User: The target is a transcriptional regulatory protein from Pseudomonadota, possibly a single domain of it.

Target sequence: MAISVLVVEDERNIGESLRFLMNRQGYDVRLAHDGREALDLLEAGTVPDLLLLDIMMPGCDGFAVARAVRANPALDKVRIVMLTAKGKDVDRRKGLDLGVDDYILKPFSTRDVVARVRALLEPEPAAHSASA

Starting minibinder: SKSPMQLEFEYSAAKFMRQTAQEFNIFEDMSKENPEGALKFLKEALKVIDKNMKALIAGYKELIASQ

Predicted complex (target, then binder):
């Protein structure tokens, strides 16, 4: 089955760009425009390999989504990458407590997002020496 | 201390600035490999920015009027 990504972003133009970028990597991409829509997809049985998640959304924020995913055993293998406000160490600490896999500061470079998502979904085998 | 209305305005202004910066960052990256797509993206981004800028001005006018 194709690797799947759920993108959660409230600004339509930015969200469509992220979907396009992830689609070009060969991923099956769904786009949710807020946290409630994301939770609805997850509750309906969508199990993405990675959740690309904006923290600052109206209504149900990104931390609420991340918390719900981590509380659900059926979703415990879902990778979570958060898109966070510039210079917000508090957001990073909250995400570490929830077991979020990575953070990307906004405004993000599209190459950086692609690289980080690929690193989590297509990790290289552990080929480096164990002497580290 | 700031009123709830002033705090809401400041949150909206900060979000506007971040989203605007993100729009141009994506445009810049896209323009390097897909100029026609970048132009289409830029046109949509400017519409979003204009709408949000006008909403922000209107929100500030309401804040002034409420004081």
């Amino acid at each position: 089955m194709a690797i799947s990504v759920l993108v959660v972003e409230d600004e339509r133009n930015i969200g469509e760009s992220l979907r396009f970028l992830m689609n070009r990597q060969g991923y099956d991409v769904r786009l949710a425009h807020d946290g409630r829509e994301a939770l609805d997809l997850l509750e309906a049985g969508t199990v993405p390999d990675l959740l690309l998640l904006d923290i600052m959304m109206p209504g149900c924020d990104g931390f609420a989504v991340a918390r719900a995913v981590r509380a659900n055993p059926a979703l415990d293998k879902v990778r979570i990458v958060m898109l966070t406000a510039k210079g917000k160490d508090v957001d990073r600490r909250k995400g570490l407590d929830l077991g979020v896999d990575d953070y990307i500061l906004k405004p993000f470079s599209t190459r950086d997002v692609v690289a980080r998502v690929r690193a989590l979904l297509e990790p290289e085998p552990a080929a480096h020496s164990a002497s580290a | 201390s700031k009123s709830p209305m002033q705090l809401e305005f400041e949150y909206s202004a900060a979000k506007f600035m971040r989203q605007t910066a993100q729009e141009f960052n994506i445009f810049e990256d896209m323009s390097k490999e897909n100029p026609e797509g970048a132009l289409k993206f830029l046109k949509e981004a400017l519409k979003v920015i204009d709408k949000n800028m006008k909403a922000l001005i209107a929100g500030y006018k309401e804040l002034i009027a409420s004081q």

Every structure and effect on binding here is a computed prediction, not a measurement. What does the binder mutation F41L do?

Reply: Phe41, on the binder's second helix, rests against target Asn13. Leucine there is predicted to be very damaging. The mutant has no reliable placement on the target, so one can only infer that the broad aromatic ring offers packing that leucine cannot match.

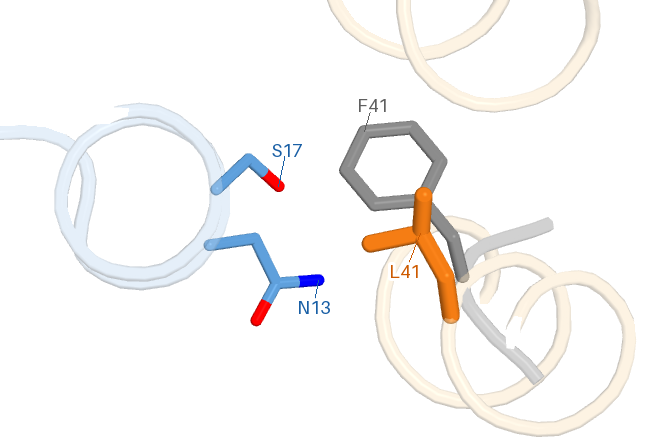
F41L beside target Asn13 and Ser17, with the old side chain gray, the new one orange and target residues blue. In every panel, a dashed line is a polar contact in that particular model; the discussion ignores those that don't recur across predictions.

User: What about Q22S, I26A and E44R together?

Reply: On the first helix, Gln22 touches target Ile14, Pro107 and Phe108 and hydrogen-bonds to the Phe108 backbone, while Ile26 meets target Ile14, Ser17 and Phe108. On the second, Glu44 forms a salt bridge with target Arg12. The result is a large predicted loss, with no dependable pose. Shortened side chains over a nonpolar patch and a reversed charge could each contribute.

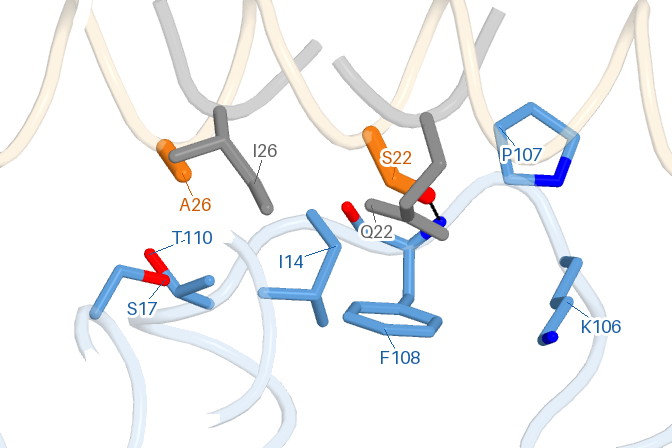
Q22S and I26A near target Ile14, Ser17, Pro107 and Phe108.

User: And R18H, I26A and D29L?

Reply: All three lie on the first helix. Arg18 leans on target Ala85, Ile26 covers the patch around target Ile14, and Asp29 hydrogen-bonds to the backbone and side chain of target Thr110. This mutant is predicted to bind far worse, and its contacts are uncertain. It plausibly gives up both packing and hydrogen bonds, though no single mutation can be blamed.

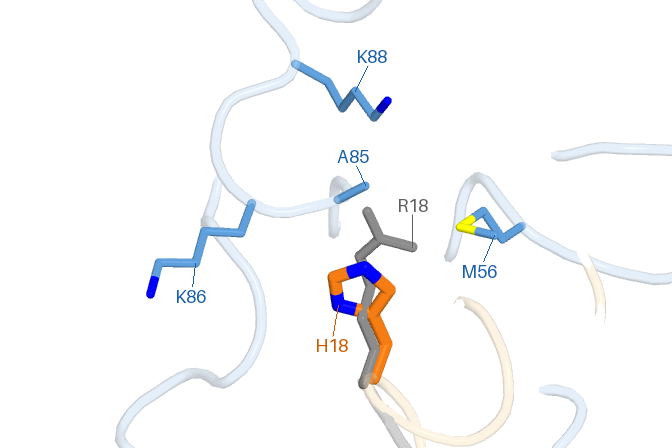
R18H laid onto the parent's pose, near target Met56, Ala85, Lys86 and Lys88.

User: How does I26V with D29T fare?

Reply: These again alter the binder's contacts with target Ile14, Ser17 and Phe108 and its bonds to target Thr110. The pair is expected to hurt badly, and no clear arrangement emerges. Valine is one carbon smaller and threonine lacks a carboxylate, so reach, hydrogen bonding or both may suffer.

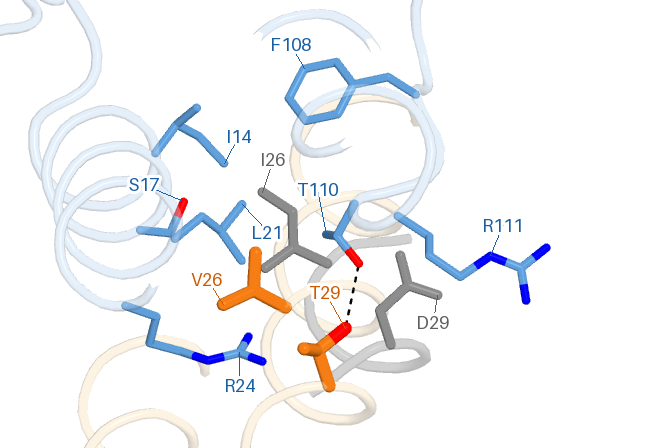
I26V and D29T near target Ile14, Ser17, Phe108 and Thr110.

User: What happens with F41I?

Reply: This replaces the ring lying against target Asn13, and it is predicted to weaken binding. The docking is too uncertain to interpret, but a side chain branched close to the backbone may be a poor substitute for a flat ring.

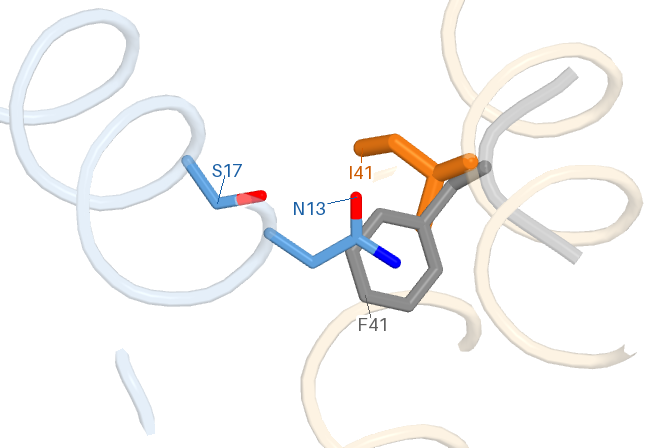
F41I beside target Asn13 and Ser17.

User: And E44P?

Reply: Binder Glu44 pairs with target Arg12. Proline is predicted to be damaging, leaving the binder's position unresolved. Besides removing the charge, it lacks the backbone hydrogen that helical bonding needs, so it may distort the second helix.

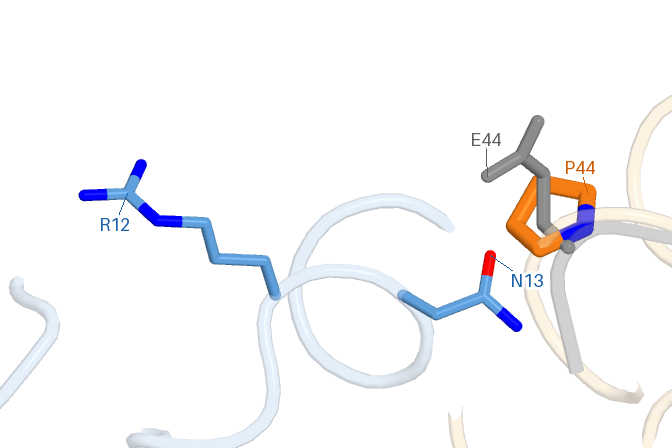
E44P near target Arg12 and Asn13.

User: What does F41M do?

Reply: The contact at stake is again the ring's packing against target Asn13. Methionine brings a predicted loss and no trustworthy pose. With leucine, isoleucine and methionine all falling short, nonpolar character alone seems insufficient here.

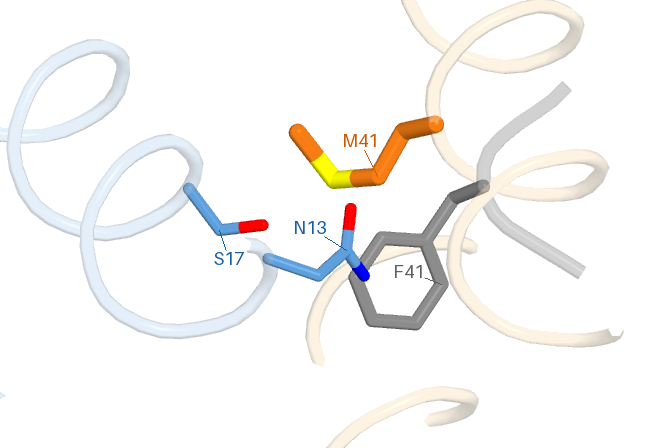
F41M beside target Asn13 and Ser17.

User: How about Q19D, N25K and E44N?

Reply: On the first helix, Gln19 touches target Glu11 and Asn25 hydrogen-bonds to the backbone of target Phe108. Binder Glu44 supplies the salt bridge to target Arg12. The combination is predicted to weaken binding greatly. Without a settled pose, contacts cannot explain the result or divide it among the mutations.

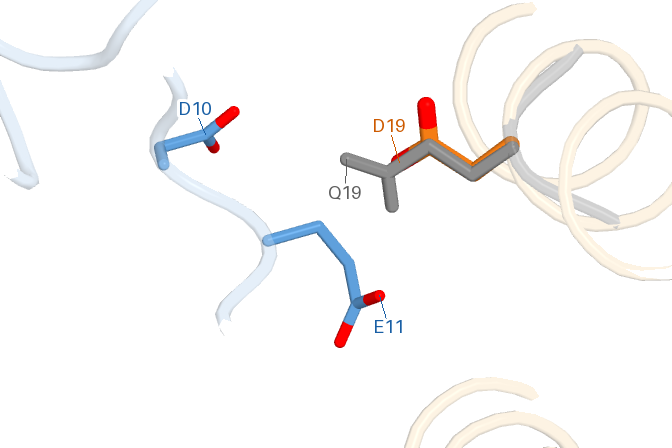
Q19D laid onto the parent's pose, near target Asp10 and Glu11.

User: And D29A alone?

Reply: Binder Asp29 sits against target Thr110, bonding to its backbone and side chain. Alanine is expected to hurt severely, and the mutant cannot be placed with confidence. A methyl group makes no hydrogen bonds, which suggests that this polar contact anchors the first helix.

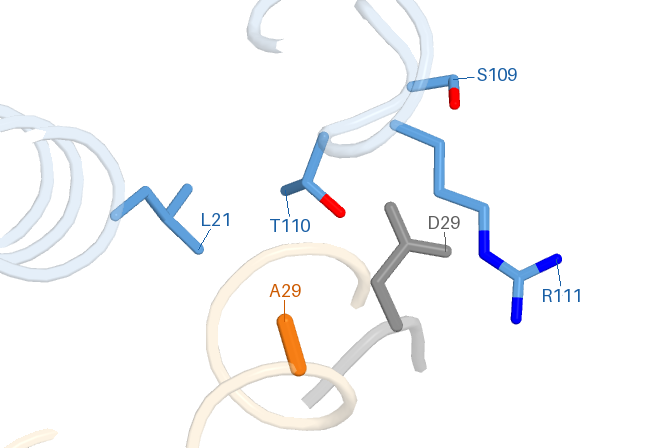
D29A near target Ser109, Thr110 and Arg111.

User: What about Y11F, N25K and V48T?

Reply: On the first helix, Tyr11 lies against target Met56 and Asn25 bonds to the target's Phe108 backbone. On the second, Val48 touches target Glu11. This mutant is predicted to bind far better and replaces the starting design as the parent.

Phe11 keeps the contact with target Met56, Lys25 lies along target Pro107 and Ser109, and Thr48 still meets target Glu11 while adding a hydrogen bond to target Asn13. Elsewhere, binder Gln19 reaches target Ile14 and the binder's Glu44 gains a backbone hydrogen bond with target Asn13, while binder Ala21 and Ile26 lose target Pro107 and Phe108, respectively. Threonine offers valine's shape with a hydroxyl, which may suit this polar spot, but the three mutations share the credit.

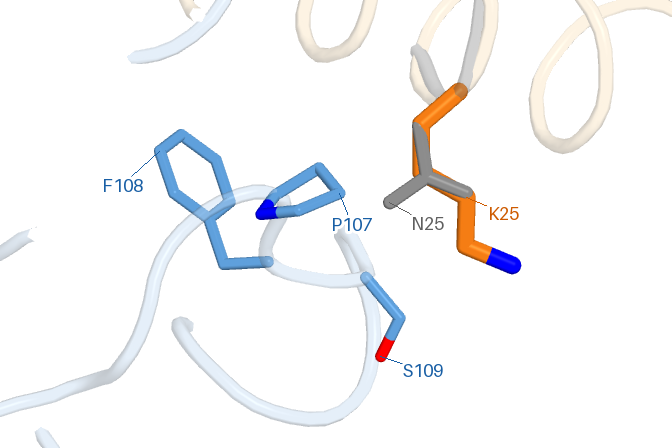
N25K near target Pro107, Phe108 and Ser109.

User: From that parent, what do K25M and D29E do?

Reply: Lys25 touches target Pro107 and Ser109, and Asp29 holds target Thr110. Changing both is predicted to be damaging. Met25 meets target Pro107 and Phe108, and Glu29 hydrogen-bonds to target Ser109 and Thr110. Binder Ile26 also reaches Thr110, while binder Gln19 leaves target Ile14. The helix may shift, but these contacts do not clearly explain the loss.

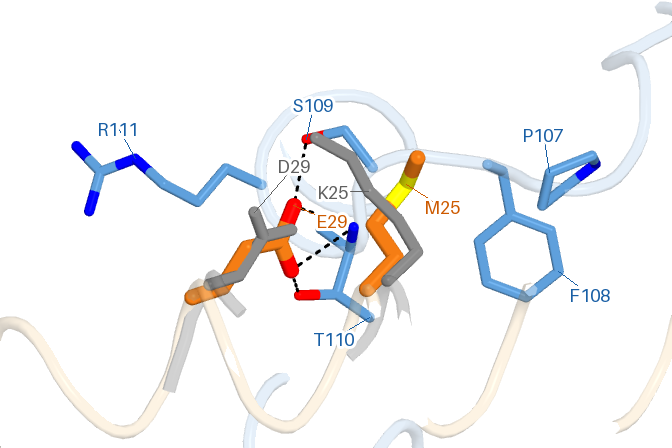
D29E and K25M along target Pro107 through Arg111.

User: What about I26V by itself?

Reply: In this parent, Ile26 nestles against target Ile14 and Ser17. Valine gives a large predicted loss. It touches target Thr110 instead, and binder Gln19, Glu23 and Lys25 lose interactions with target Ile14, Asn13 and Pro107, respectively. Isoleucine's extra carbon appears to help seat this whole stretch of helix.

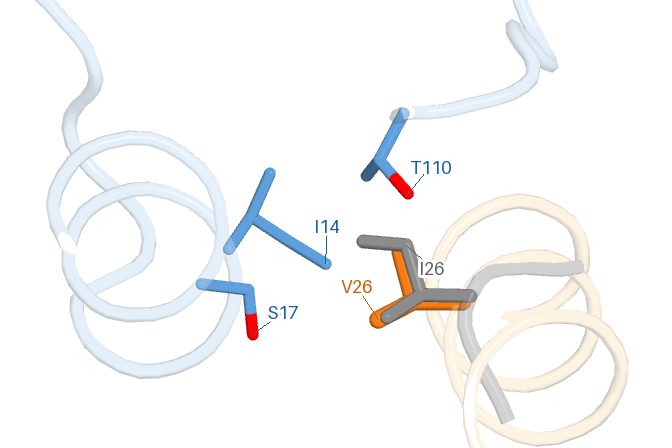
I26V near target Ile14, Ser17 and Thr110.

User: And E23M?

Reply: Glu23, on the first helix, hydrogen-bonds to target Asn13 and touches target Ile14, with its negative charge close to target Glu11. Methionine is predicted to be advantageous and is carried forward. It packs against all three of those residues, although the backbone hydrogen bond between binder Glu44 and target Asn13 disappears. Trading charge repulsion for flexible nonpolar packing probably outweighs the lost bonds.

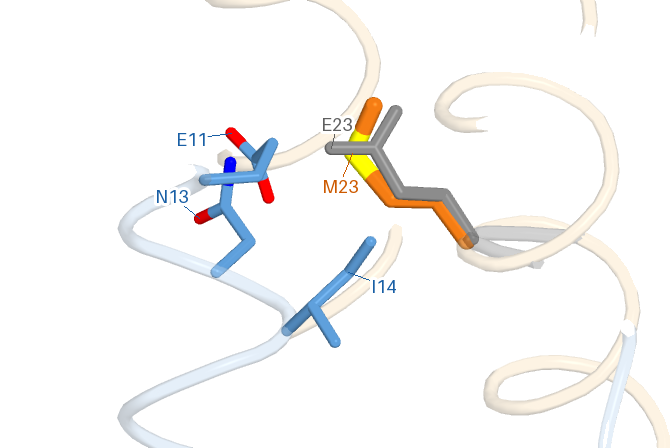
E23M beside target Glu11, Asn13 and Ile14.

User: How do Q22W and M23N fare together?

Reply: Gln22 fits against target Ile14, Pro107 and Phe108, bonding to the Phe108 backbone, and Met23 spans target Glu11, Asn13 and Ile14. The mutant is predicted to bind much worse, with no credible bound arrangement. Tryptophan may be too bulky and asparagine too short, but their effects cannot be separated.

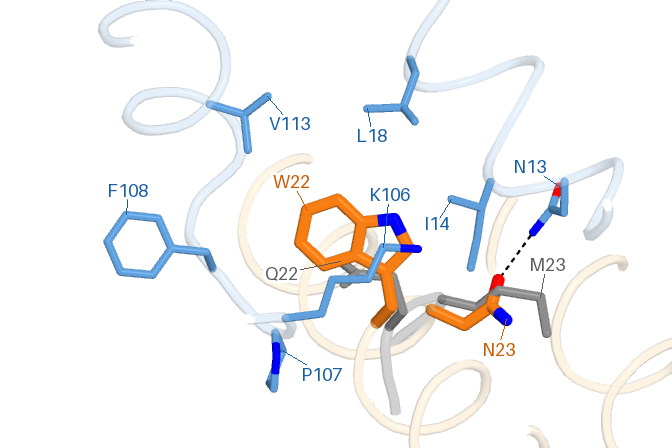
Q22W and M23N near target Asn13, Ile14, Pro107 and Phe108.

User: What about Q19D with E44S?

Reply: Gln19 now hydrogen-bonds to target Asp10 and touches target Glu11 and Ile14, while Glu44 only grazes target Arg12 and Asn13. The pair is predicted to strengthen binding, making this mutant the parent.

Asp19 keeps that packing and forms a salt bridge with target Lys106, despite lying near the target's acidic Glu9, Asp10 and Asp54. Ser44 hydrogen-bonds to target Asn13. Binder Lys15 gains packing and a backbone hydrogen bond at target Met56, binder Ala21 regains target Pro107, and binder Lys25 slips off target Pro107 and Phe108. The new polar contacts may outweigh the repulsion. Q19D also appeared in an earlier predicted loss, so its companions and parent seem to matter.

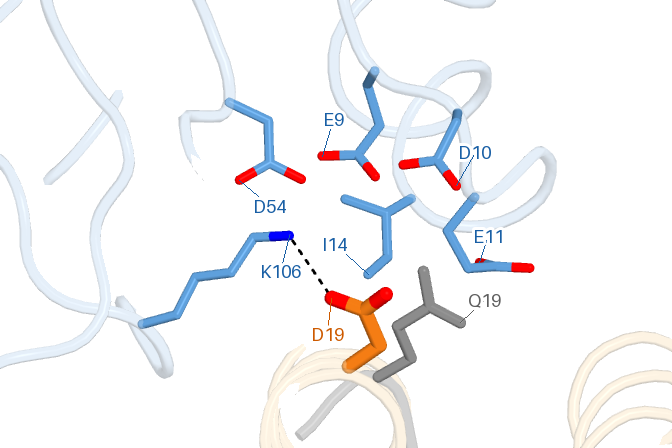
Q19D among target Glu9, Asp10, Glu11, Ile14, Asp54 and Lys106.

User: And A14T, D19V and M23W?

Reply: Ala14, on the first helix, just brushes target Met56, Asp19 pairs with target Lys106, and Met23 covers target Glu11, Asn13 and Ile14. These mutations are expected to hurt greatly. Thr14 remains marginal, Val19 touches only target Glu11, and Trp23 keeps methionine's partners while hydrogen-bonding to that glutamate. Target Pro107 trades binder Ala21 for Lys25. The missing salt bridge is a plausible cause, though tryptophan's bulk may contribute.

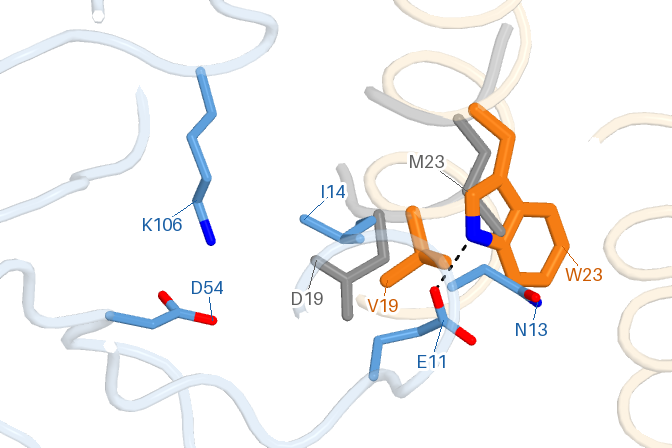
M23W and D19V near target Glu11, Asn13, Ile14 and Lys106.

User: What do F11V and F41H do?

Reply: Phe11 rests on target Met56 and Phe41 on target Asn13. Replacing both is predicted to weaken binding. Val11 makes no lasting contact, and His41 only skims target Asn13 and Ser17. Binder Lys15 loses target Met56 and binder Ala21 loses target Pro107, although binder Lys25 and Asp29 pick up target Pro107 and Ser109, respectively. Smaller side chains probably leave one or both sites underpacked.

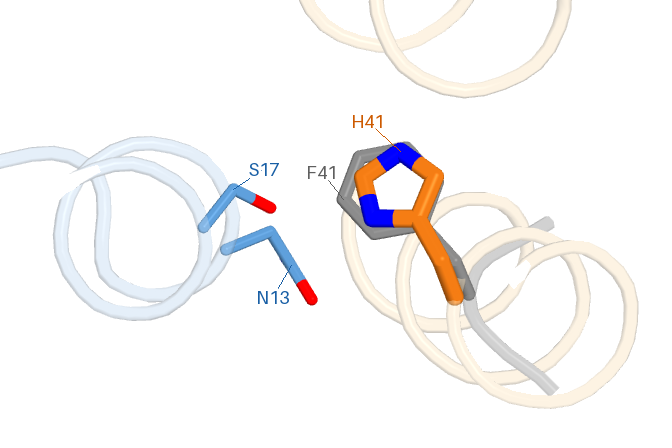
F41H beside target Asn13 and Ser17.

User: How about E36K?

Reply: Glu36, on the binder's second helix, has no consistent contact with the target. Lysine is predicted to be tolerated, with binding about unchanged, and the parent is retained. Lys36 likewise finds no partner, though binder Lys15 loses its packing against target Met56. The position is probably too remote for its charge to matter.

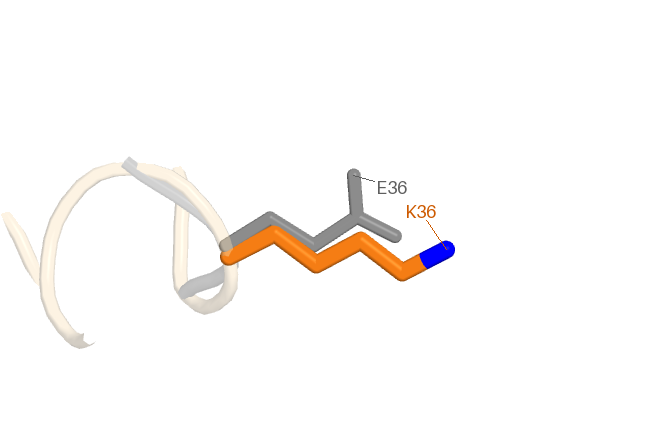
E36K, with no target residue close enough to be drawn.

User: And Q22Y?

Reply: Gln22 packs against target Ile14, Pro107 and Phe108 and bonds to the Phe108 backbone. Tyrosine is predicted to be highly damaging. It still touches target Ile14 and Pro107 but loses Phe108 entirely. The salt bridge from binder Asp19 to target Lys106 and the contact from binder Ala21 to target Pro107 also go, while binder Phe11 gains target Pro58. The ring apparently cannot reproduce glutamine's hydrogen bond and may displace its neighbors.

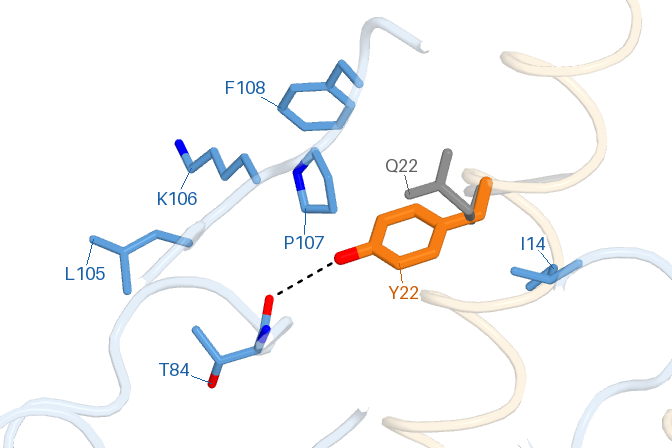
Q22Y near target Ile14, Lys106, Pro107 and Phe108.

User: Which design is best overall, and what does this target want from a binder?

Reply: The best carries Y11F, Q19D, E23M, N25K, E44S and V48T. It is predicted to bind far better than the start, with a confidently modelled interface.

Its sequence: SKSPMQLEFEFSAAKFMRDTAQMFKIFEDMSKENPEGALKFLKSALKTIDKNMKALIAGYKELIASQ

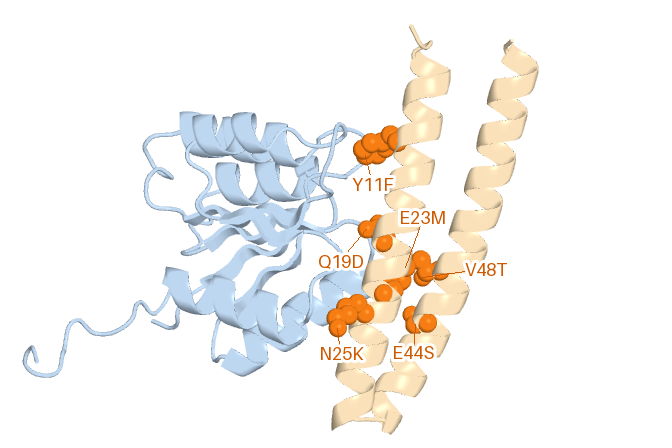
The final complex, with the target pale blue, the binder pale orange and side chains that differ from the start as orange spheres.

The predictions favor a first helix that covers target Ile14 and is held by well-placed polar groups. The clearest preferences are glutamine at binder position 22 for the target's Phe108 backbone, isoleucine at 26 for target Ile14 and Ser17, and aspartate at 29 for target Thr110. At 23, methionine is preferred to an acid beside target Glu11. Aspartate at 19 facing target Lys106, phenylalanine at 11 on target Met56 and lysine at 25 by target Ser109 are supported only in combinations. Binder Lys15 adds a salt bridge to target Asp10, and binder Arg18 and Ala21 rest on target Ala85 and Pro107.

On the second helix, the predictions favor surrounding target Asn13 with phenylalanine at 41 and small hydroxyl-bearing residues at 44 and 48, the latter two again judged only alongside other mutations. They argue against large aromatics at 22, shorter side chains at 26, removing the carboxylate at 29, aliphatic replacements at 41 and proline at 44.